Target, invasion protein IalB from Phyllobacteriaceae (possibly one domain of it): MEDARIRSGTLSRRASAMRLFTSMGMLFLASGVSPWLSPARAQENLIWHGRAEGGRASLSYGIPNSDYAPLSFSCTNDGKGVTFTYAHEPNQPCEGIKVEVLLQAAEIAVPITTFGFRLELDEEFLLQGRTHLDDRLVDLLTSGETLTVFVEDGSEEYPLDGARAAAMHLIERCKR

Starting binder, a nanobody numbered sequentially along its chain: EVQLVESGGGLVQAGGSLRLSCVASGISLSNKVIAWYRQPPGNERDWVATITEDFTLIADSVKGRFTVSRDNAKNTLYLQMNSLEPEDTATYYCWDNSRKIWGQGTLVTVSS

Folding the sequences together gives this model.
Amino acid sequence: MEDARIRSGTLSRRASAMRLFTSMGMLFLASGVSPWLSPARAQENLIWHGRAEGGRASLSYGIPNSDYAPLSFSCTNDGKGVTFTYAHEPNQPCEGIKVEVLLQAAEIAVPITTFGFRLELDEEFLLQGRTHLDDRLVDLLTSGETLTVFVEDGSEEYPLDGARAAAMHLIERCKR
Amino acid sequence: EVQLVESGGGLVQAGGSLRLSCVASGISLSNKVIAWYRQPPGNERDWVATITEDFTLIADSVKGRFTVSRDNAKNTLYLQMNSLEPEDTATYYCWDNSRKIWGQGTLVTVSS
């Protein structure tokens, strides 16, 4: 049986940001600028990538060398944990709204308590929460399976292809 | 072959309670991550709850009213639904996300 349509609690975070950029870029690109920015390639360019700068490390699902990452983990300088950041607008958005998020890959599930806020410039709403990079979270991120994020009344799926290699810096700097 | 079969749906008055069952065959549920979803008439399927070996997580819309439990000897998950409201009217499904398997669903109707 094919997947029934599942309510997406995170619908259009990437699409909202892409719609904003696409609207501005589509007006500009409506003059036929480049087929290389084809919707399929541009929207399929999200990958897992890692960064290490100073005593910090991060793992993001997004566009490399850009600030666009709907889903990310960052190791703090104090070494006490990782910050999970997820682009999601809750049903009744307000500053500081508490939202429970569940990450699942294969038979591994990790709950994260997040708190929400809206970015002023691009109207994107972010959920952000602290957790630990323990064996369970590492196993989840390196499983090579599909990542499912459950939030409020919905869920969203992300590939984990490439996450194992991209997570090396995060694991080396933040794993307990 | 893996199958999930829901049962326990029916007609209930607002304020009432029901317990739904999800019986699995072809796998043991004891260490699996299984979710409950519901589909209100004419709407998309909403996530309701997830149970794991270690914990459960309940969707905000039903938190405090619904709970999930497991009976490993019967290879069965339960959804206990209390203080039912008309907006809880839906077909309720089990979902094995790892294997992408839905059950057939059980209809719950909550009357005013």
């Amino acid at each position: 049986m094919e997947d029934a349509r599942i309510r997406s609690g995170t619908l259009s975070r990437r699409a909202s940001a892409m719609r904003l950029f696409t609207s501005m870029g589509m007006l500009f690109l409506a003059s036929g600028v480049s087929p290389w920015l084809s919707p399929a390639r541009a929207q399929e360019n999200l990958i897992w990538h890692g960064r290490a700068e100073g005593g910090r490390a991060s793992l993001s699902y997004g566009i490399p060398n850009s600030d666009y990452a709907p889903l990310s983990f960052s190791c703090t300088n104090d070494g006490k944990g990782v910050t999970f950041t997820y682009a999601h607008e809750p049903n009744q958005p307000c500053e500081g709204i508490k939202v429970e998020v569940l990450l699942q890959a294969a038979e591994i599930a990790v709950p994260i308590t997040t708190f929400g806020f809206r970015l002023e410039l691009d109207e994107e709403f972010l959920l952000q929460g602290r957790t630990h990079l323990d064996d369970r979270l590492v196993d989840l991120l390196t499983s090579g399976e599909t990542l499912t994020v459950f939030v409020e009344d919905g869920s969203e799926e992300y590939p984990l292809d490439g996450a194992r290699a991209a997570a090396m810096h995060l694991i080396e700097r933040c794993k307990r | 072959e893996v199958q999930l079969v829901e049962s326990g749906g029916g007609l209930v008055q607002a304020g009432g309670s029901l317990r739904l069952s999800c019986v699995a065959s072809g796998i043991s549920l004891s260490n699996k991550v299984i979710a409950w979803y519901r589909q209100p008439p004419g709407n998309e399927r909403d996530w309701v709850a997830t149970i794991t070996e270690d914990f459960t997580l309940i969707a905000d819309s039903v938190k405090g009213r619904f709970t999930v439990s497991r009976d490993n000897a019967k290879n069965t998950l339960y959804l206990q639904m209390n203080s039912l409201e008309p907006e809880d009217t839906a077909t309720y499904y089990c979902w094995d996300n790892s294997r992408k398997i839905w059950g057939q669903g059980t209809l719950v109707t909550v009357s005013s």

The site lay across target strands bearing hydrophobic L102, P111 and F150, polar Q104, T148 and S155, and acidic E100 and E157. Neighbouring loops added A106, E107 and E152. All structures and effects here came from computational prediction, and none was confirmed by experiment.

Step 1 changed the binder's F to Y at position 55 and L to F at position 57, both in CDR2, and was predicted to underperform the starting design by far. F55 had rested on the target's L102, A109 and P111, and L57 on its E100 and L102. The variant had no reliable pose, and the two changes could not be judged separately.

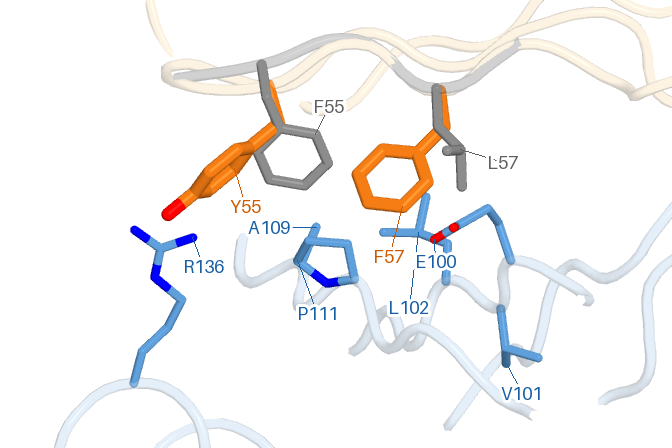
Changes F55Y and L57F overlaid on the earlier pose near target E100, L102 and P111, with old side chains gray, new ones orange and target residues blue. The close-ups each come from a single predicted structure, whose polar contacts are dashed; only those that persist from model to model count as bonds in the text.

In step 2, with L to D at position 57 and R to T at position 99 (CDR3), predicted binding fell sharply. No convincing complex emerged. Aspartate may have been repelled by the target's E100, while threonine could not keep R99's salt bridge to target E107. Either could have been responsible.

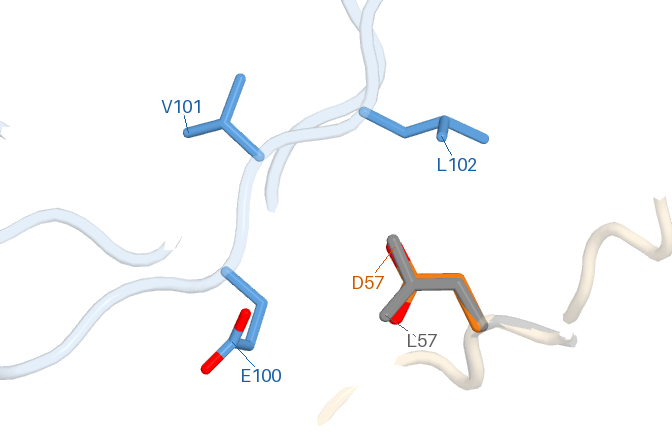
L57D overlaid on the earlier pose near target E100 and L102.

In step 3, L to H at position 57 made the nanobody bind much worse in the model. Its placement became uncertain. A polar ring was probably a poor substitute for leucine against the target's L102.

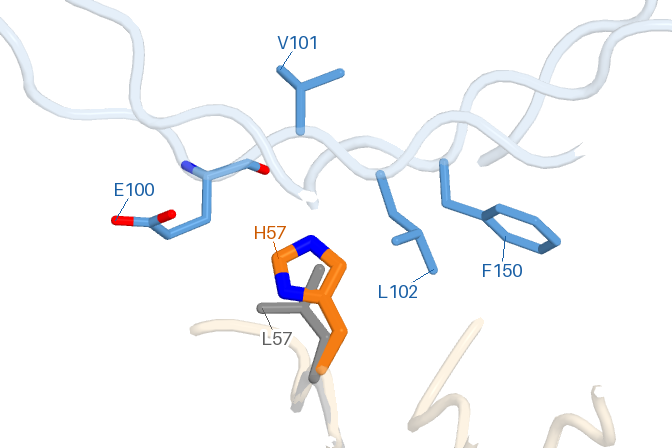
L57H overlaid on the earlier pose near target E100, L102 and F150.

Step 4, V to T at position 33 in CDR1, was predicted to underperform the running best. Threonine kept the contact with target Q104 and the backbone hydrogen bond to target E107, but no longer packed against E107. The shapes are similar, so trading a methyl for a hydroxyl was the likely cost.

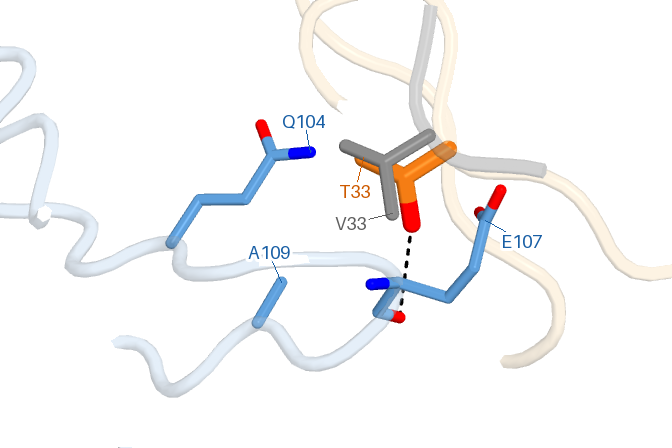
V33T beside target Q104, E107 and A109.

In step 5, with K to S at position 100 in CDR3, computed binding dropped steeply. The lysine had formed a salt bridge with target E157, and without it no dependable pose appeared. Serine is short and neutral, which suggested a need for reach and positive charge here.

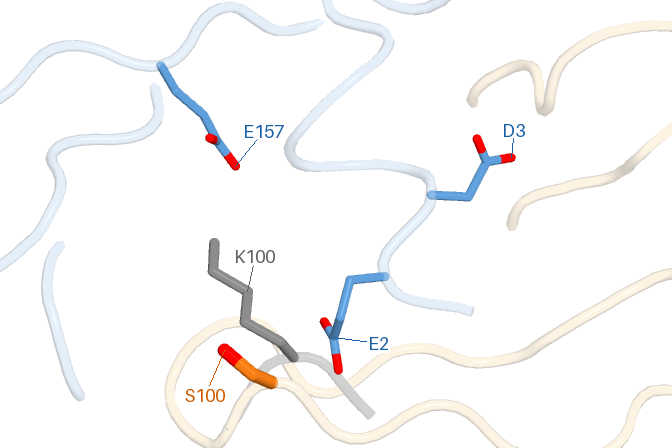
K100S with target E2, D3 and E157.

In step 6, F to Y at position 55 made the nanobody a better predicted binder. The ring stayed on target L102 and P111, left A109, and gained a hydrogen bond to target E100. Tyrosine seemed to suit this border between hydrophobic and acidic surface. The pose also shifted, bringing binder T50 and L57 onto target F150 and binder T52 onto target L102. The change was carried forward, and it cast suspicion on L57F in step 1.

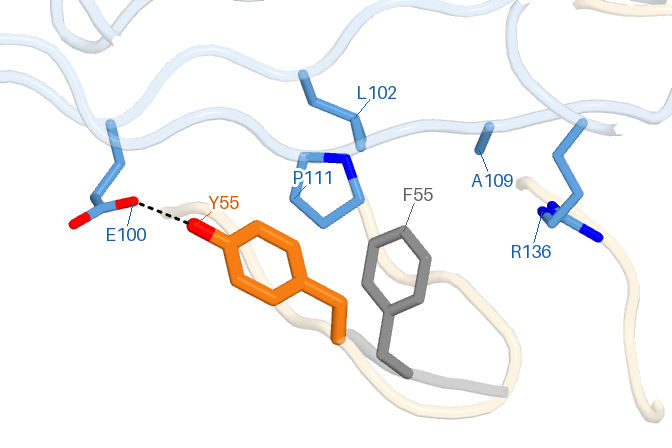
F55Y among target E100, L102, A109 and P111.

Step 7, S to A at position 98 in CDR3, outperformed the running best in the prediction and was kept. Alanine still lay against target A106 but gave up serine's hydrogen bond to target E107. The contacts did not explain the gain, though a hydroxyl can cost more to strip of water than its bond repays.

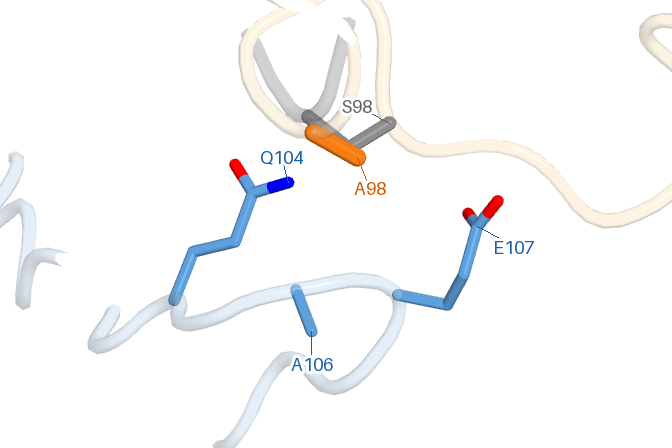
S98A beside target Q104, A106 and E107.

In step 8, with K to Y at position 32 (CDR1) and T to D at position 50 (CDR2), modelled binding fell a long way. No trustworthy pose remained. The pair removed a positive charge beside target E107 and put a negative one where threonine had touched target L102 and F150. Both were plausible liabilities.

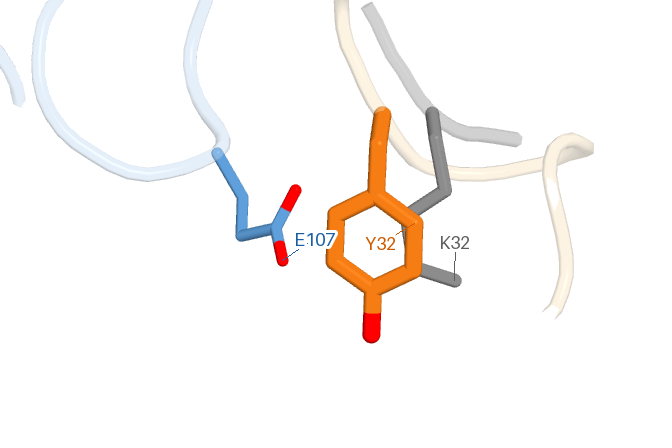
K32Y overlaid on the earlier pose near target E107.

In step 9, T to L at position 52 in CDR2 left the nanobody expected to bind far worse. Threonine had sat against target L102, whereas leucine only grazed L102 and A109. Binder T50 also left that leucine, and binder Y55 lost its hydrogen bond to target E100. The larger side chain apparently unsettled its neighbours.

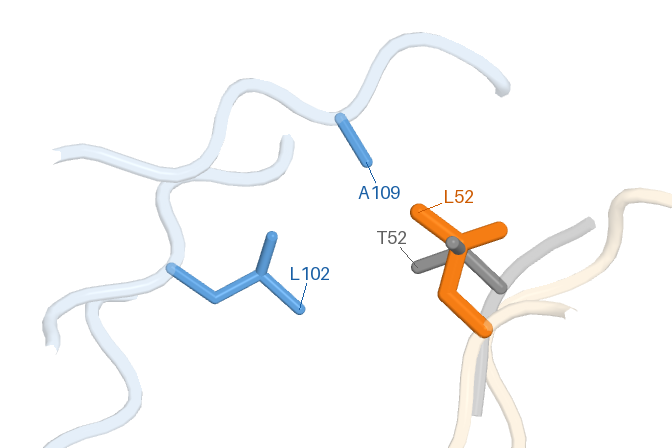
T52L near target L102 and A109.

Step 10, T to N at position 50 and L to W at position 57, was predicted to trail the running best badly. Both original residues had touched target F150, and the variant could not be placed with confidence. A polar amide and a bulky indole may each have fitted this hydrophobic patch poorly.

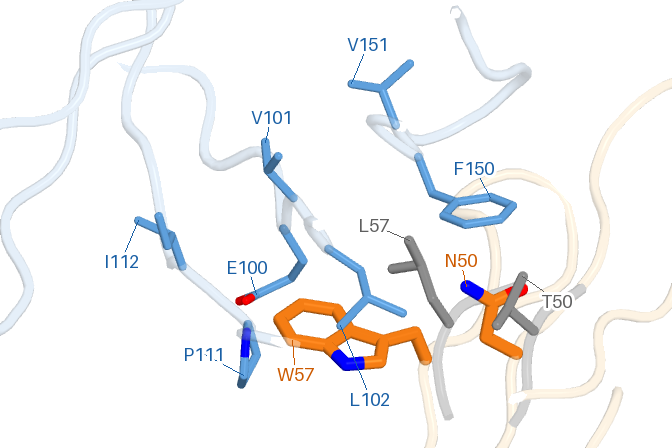
T50N and L57W with target E100, L102, P111 and F150.

In step 11, with L to F at position 57, predicted binding declined heavily. The pose shifted, and the ring lay on target L102 and P111, where leucine had contacted E100 and F150. Binder Y55 lost its bond to target E100, and binder T50 came off target F150. Phenylalanine seemed to intrude on the surface that Y55 used.

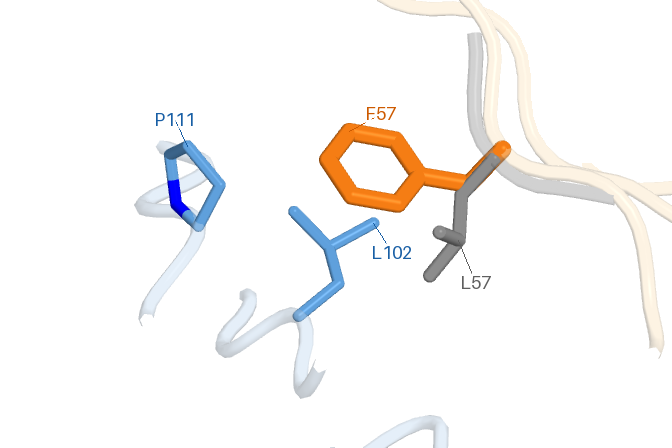
L57F near target L102 and P111, with the old binder overlaid on the new pose.

In step 12, N to A at position 97 and K to R at position 100, both in CDR3, made the nanobody bind better in the model. Alanine stayed against target Q104 but dropped asparagine's hydrogen bonds to Q104 and T148. Arginine kept the salt bridge to target E157 and also reached T146. Binder A35 and W95 settled onto target F150. Closer packing may have outweighed the lost bonds, but neither change could be credited alone. Both were carried forward.

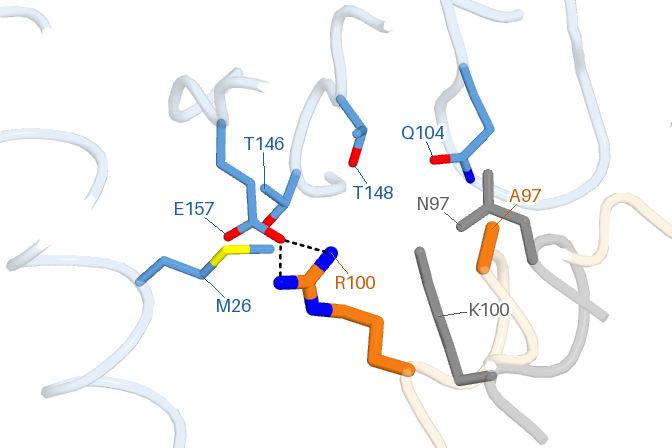
N97A and K100R with target Q104, T146, T148 and E157.

Step 13, A to L at position 35 (CDR1) and L to I at position 57, fell far short of the running best in the prediction. No credible pose was found. Both positions had contacted target F150, so added bulk at one or altered branching at the other may have spoiled the fit.

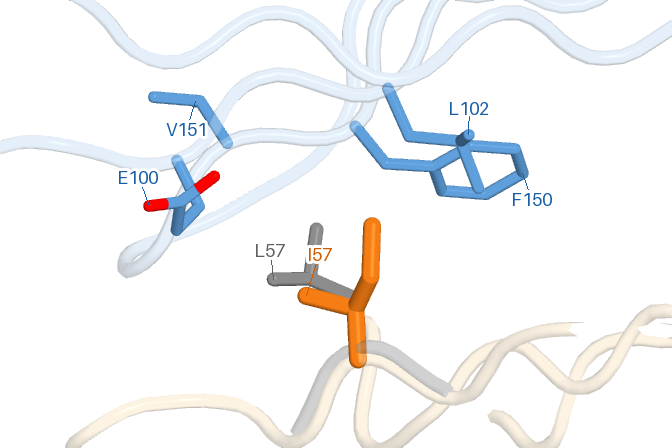
L57I overlaid on the earlier pose near target E100, L102 and F150.

In step 14, with T to I at position 50, computed binding fell markedly. Isoleucine touched target L102 and F150 just as threonine had. However, binder V33 left target Q104, binder A35 left target F150, and binder Y37 lost its hydrogen bond to target S155. The extra bulk may have levered these neighbours away.

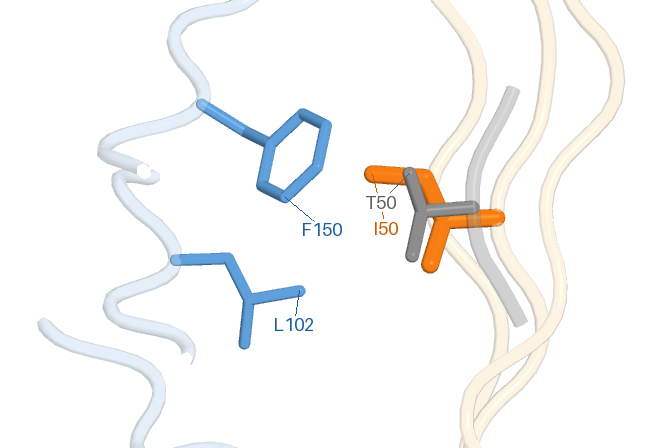
T50I beside target L102 and F150.

In step 15, L to V at position 57 and A to E at position 98 made the nanobody a much poorer predicted binder. The pose moved, and valine touched target L102 instead of F150. Glutamate lost alanine's contact with target A106 and brought its negative charge close to target E107. Repulsion and lost packing could both have contributed.

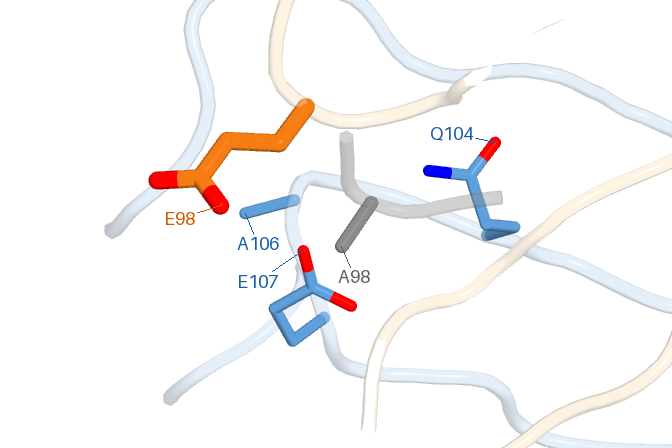
A98E near target Q104, A106 and E107.

Step 16, A to P at position 97, was predicted to roughly match the running best and was not kept. Proline rested on target Q104 as alanine had, although a few nearby contacts changed. The position appeared to tolerate either compact, nonpolar residue.

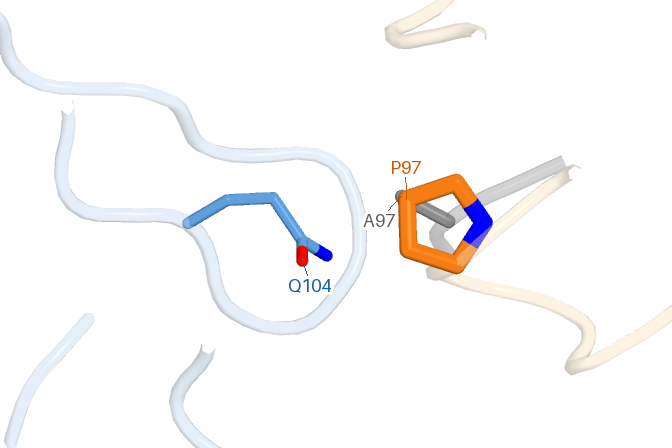
A97P beside target Q104, with the old binder overlaid on the new pose.

The best design was the one from step 12, carrying F55Y, N97A, S98A and K100R. It had a confidently modelled interface and was predicted to bind far better than the start.

Final sequence: EVQLVESGGGLVQAGGSLRLSCVASGISLSNKVIAWYRQPPGNERDWVATITEDYTLIADSVKGRFTVSRDNAKNTLYLQMNSLEPEDTATYYCWDAARRIWGQGTLVTVSS

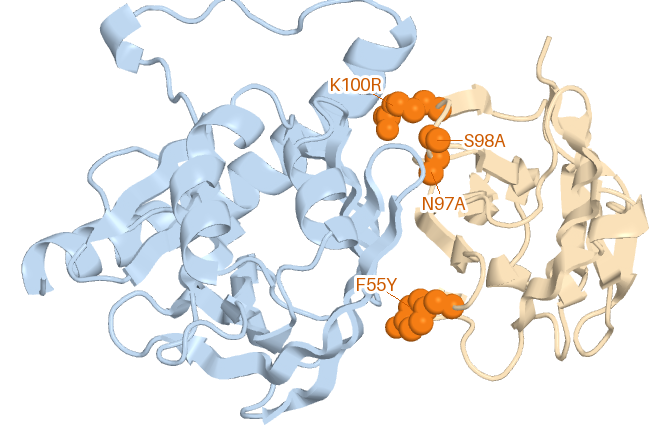
The final complex, with the target pale blue, the binder pale orange and side chains that differ from the start as orange spheres.

Overall, the predictions favored a close fit over the target's L102 and F150, using binder A35, W47, T50, L57 and W95. Tyrosine at binder position 55 covered target L102 and P111 while hydrogen bonding to E100. At the acidic edge, they favored long, positive side chains, with binder R99 paired to target E107 and binder R100 to target E157, although position 99 was never varied alone. Near target Q104 and A106, compact nonpolar residues did well: valine at binder position 33, alanine or proline at 97, and alanine at 98.

The predictions disfavored larger hydrophobic residues at binder positions 50 and 52, threonine at 33 and serine at 100. Every variant that replaced binder L57 fared much worse, though only histidine and phenylalanine were tried alone. New acidic residues also looked worth avoiding against this glutamate-rich site, but they appeared only in paired changes.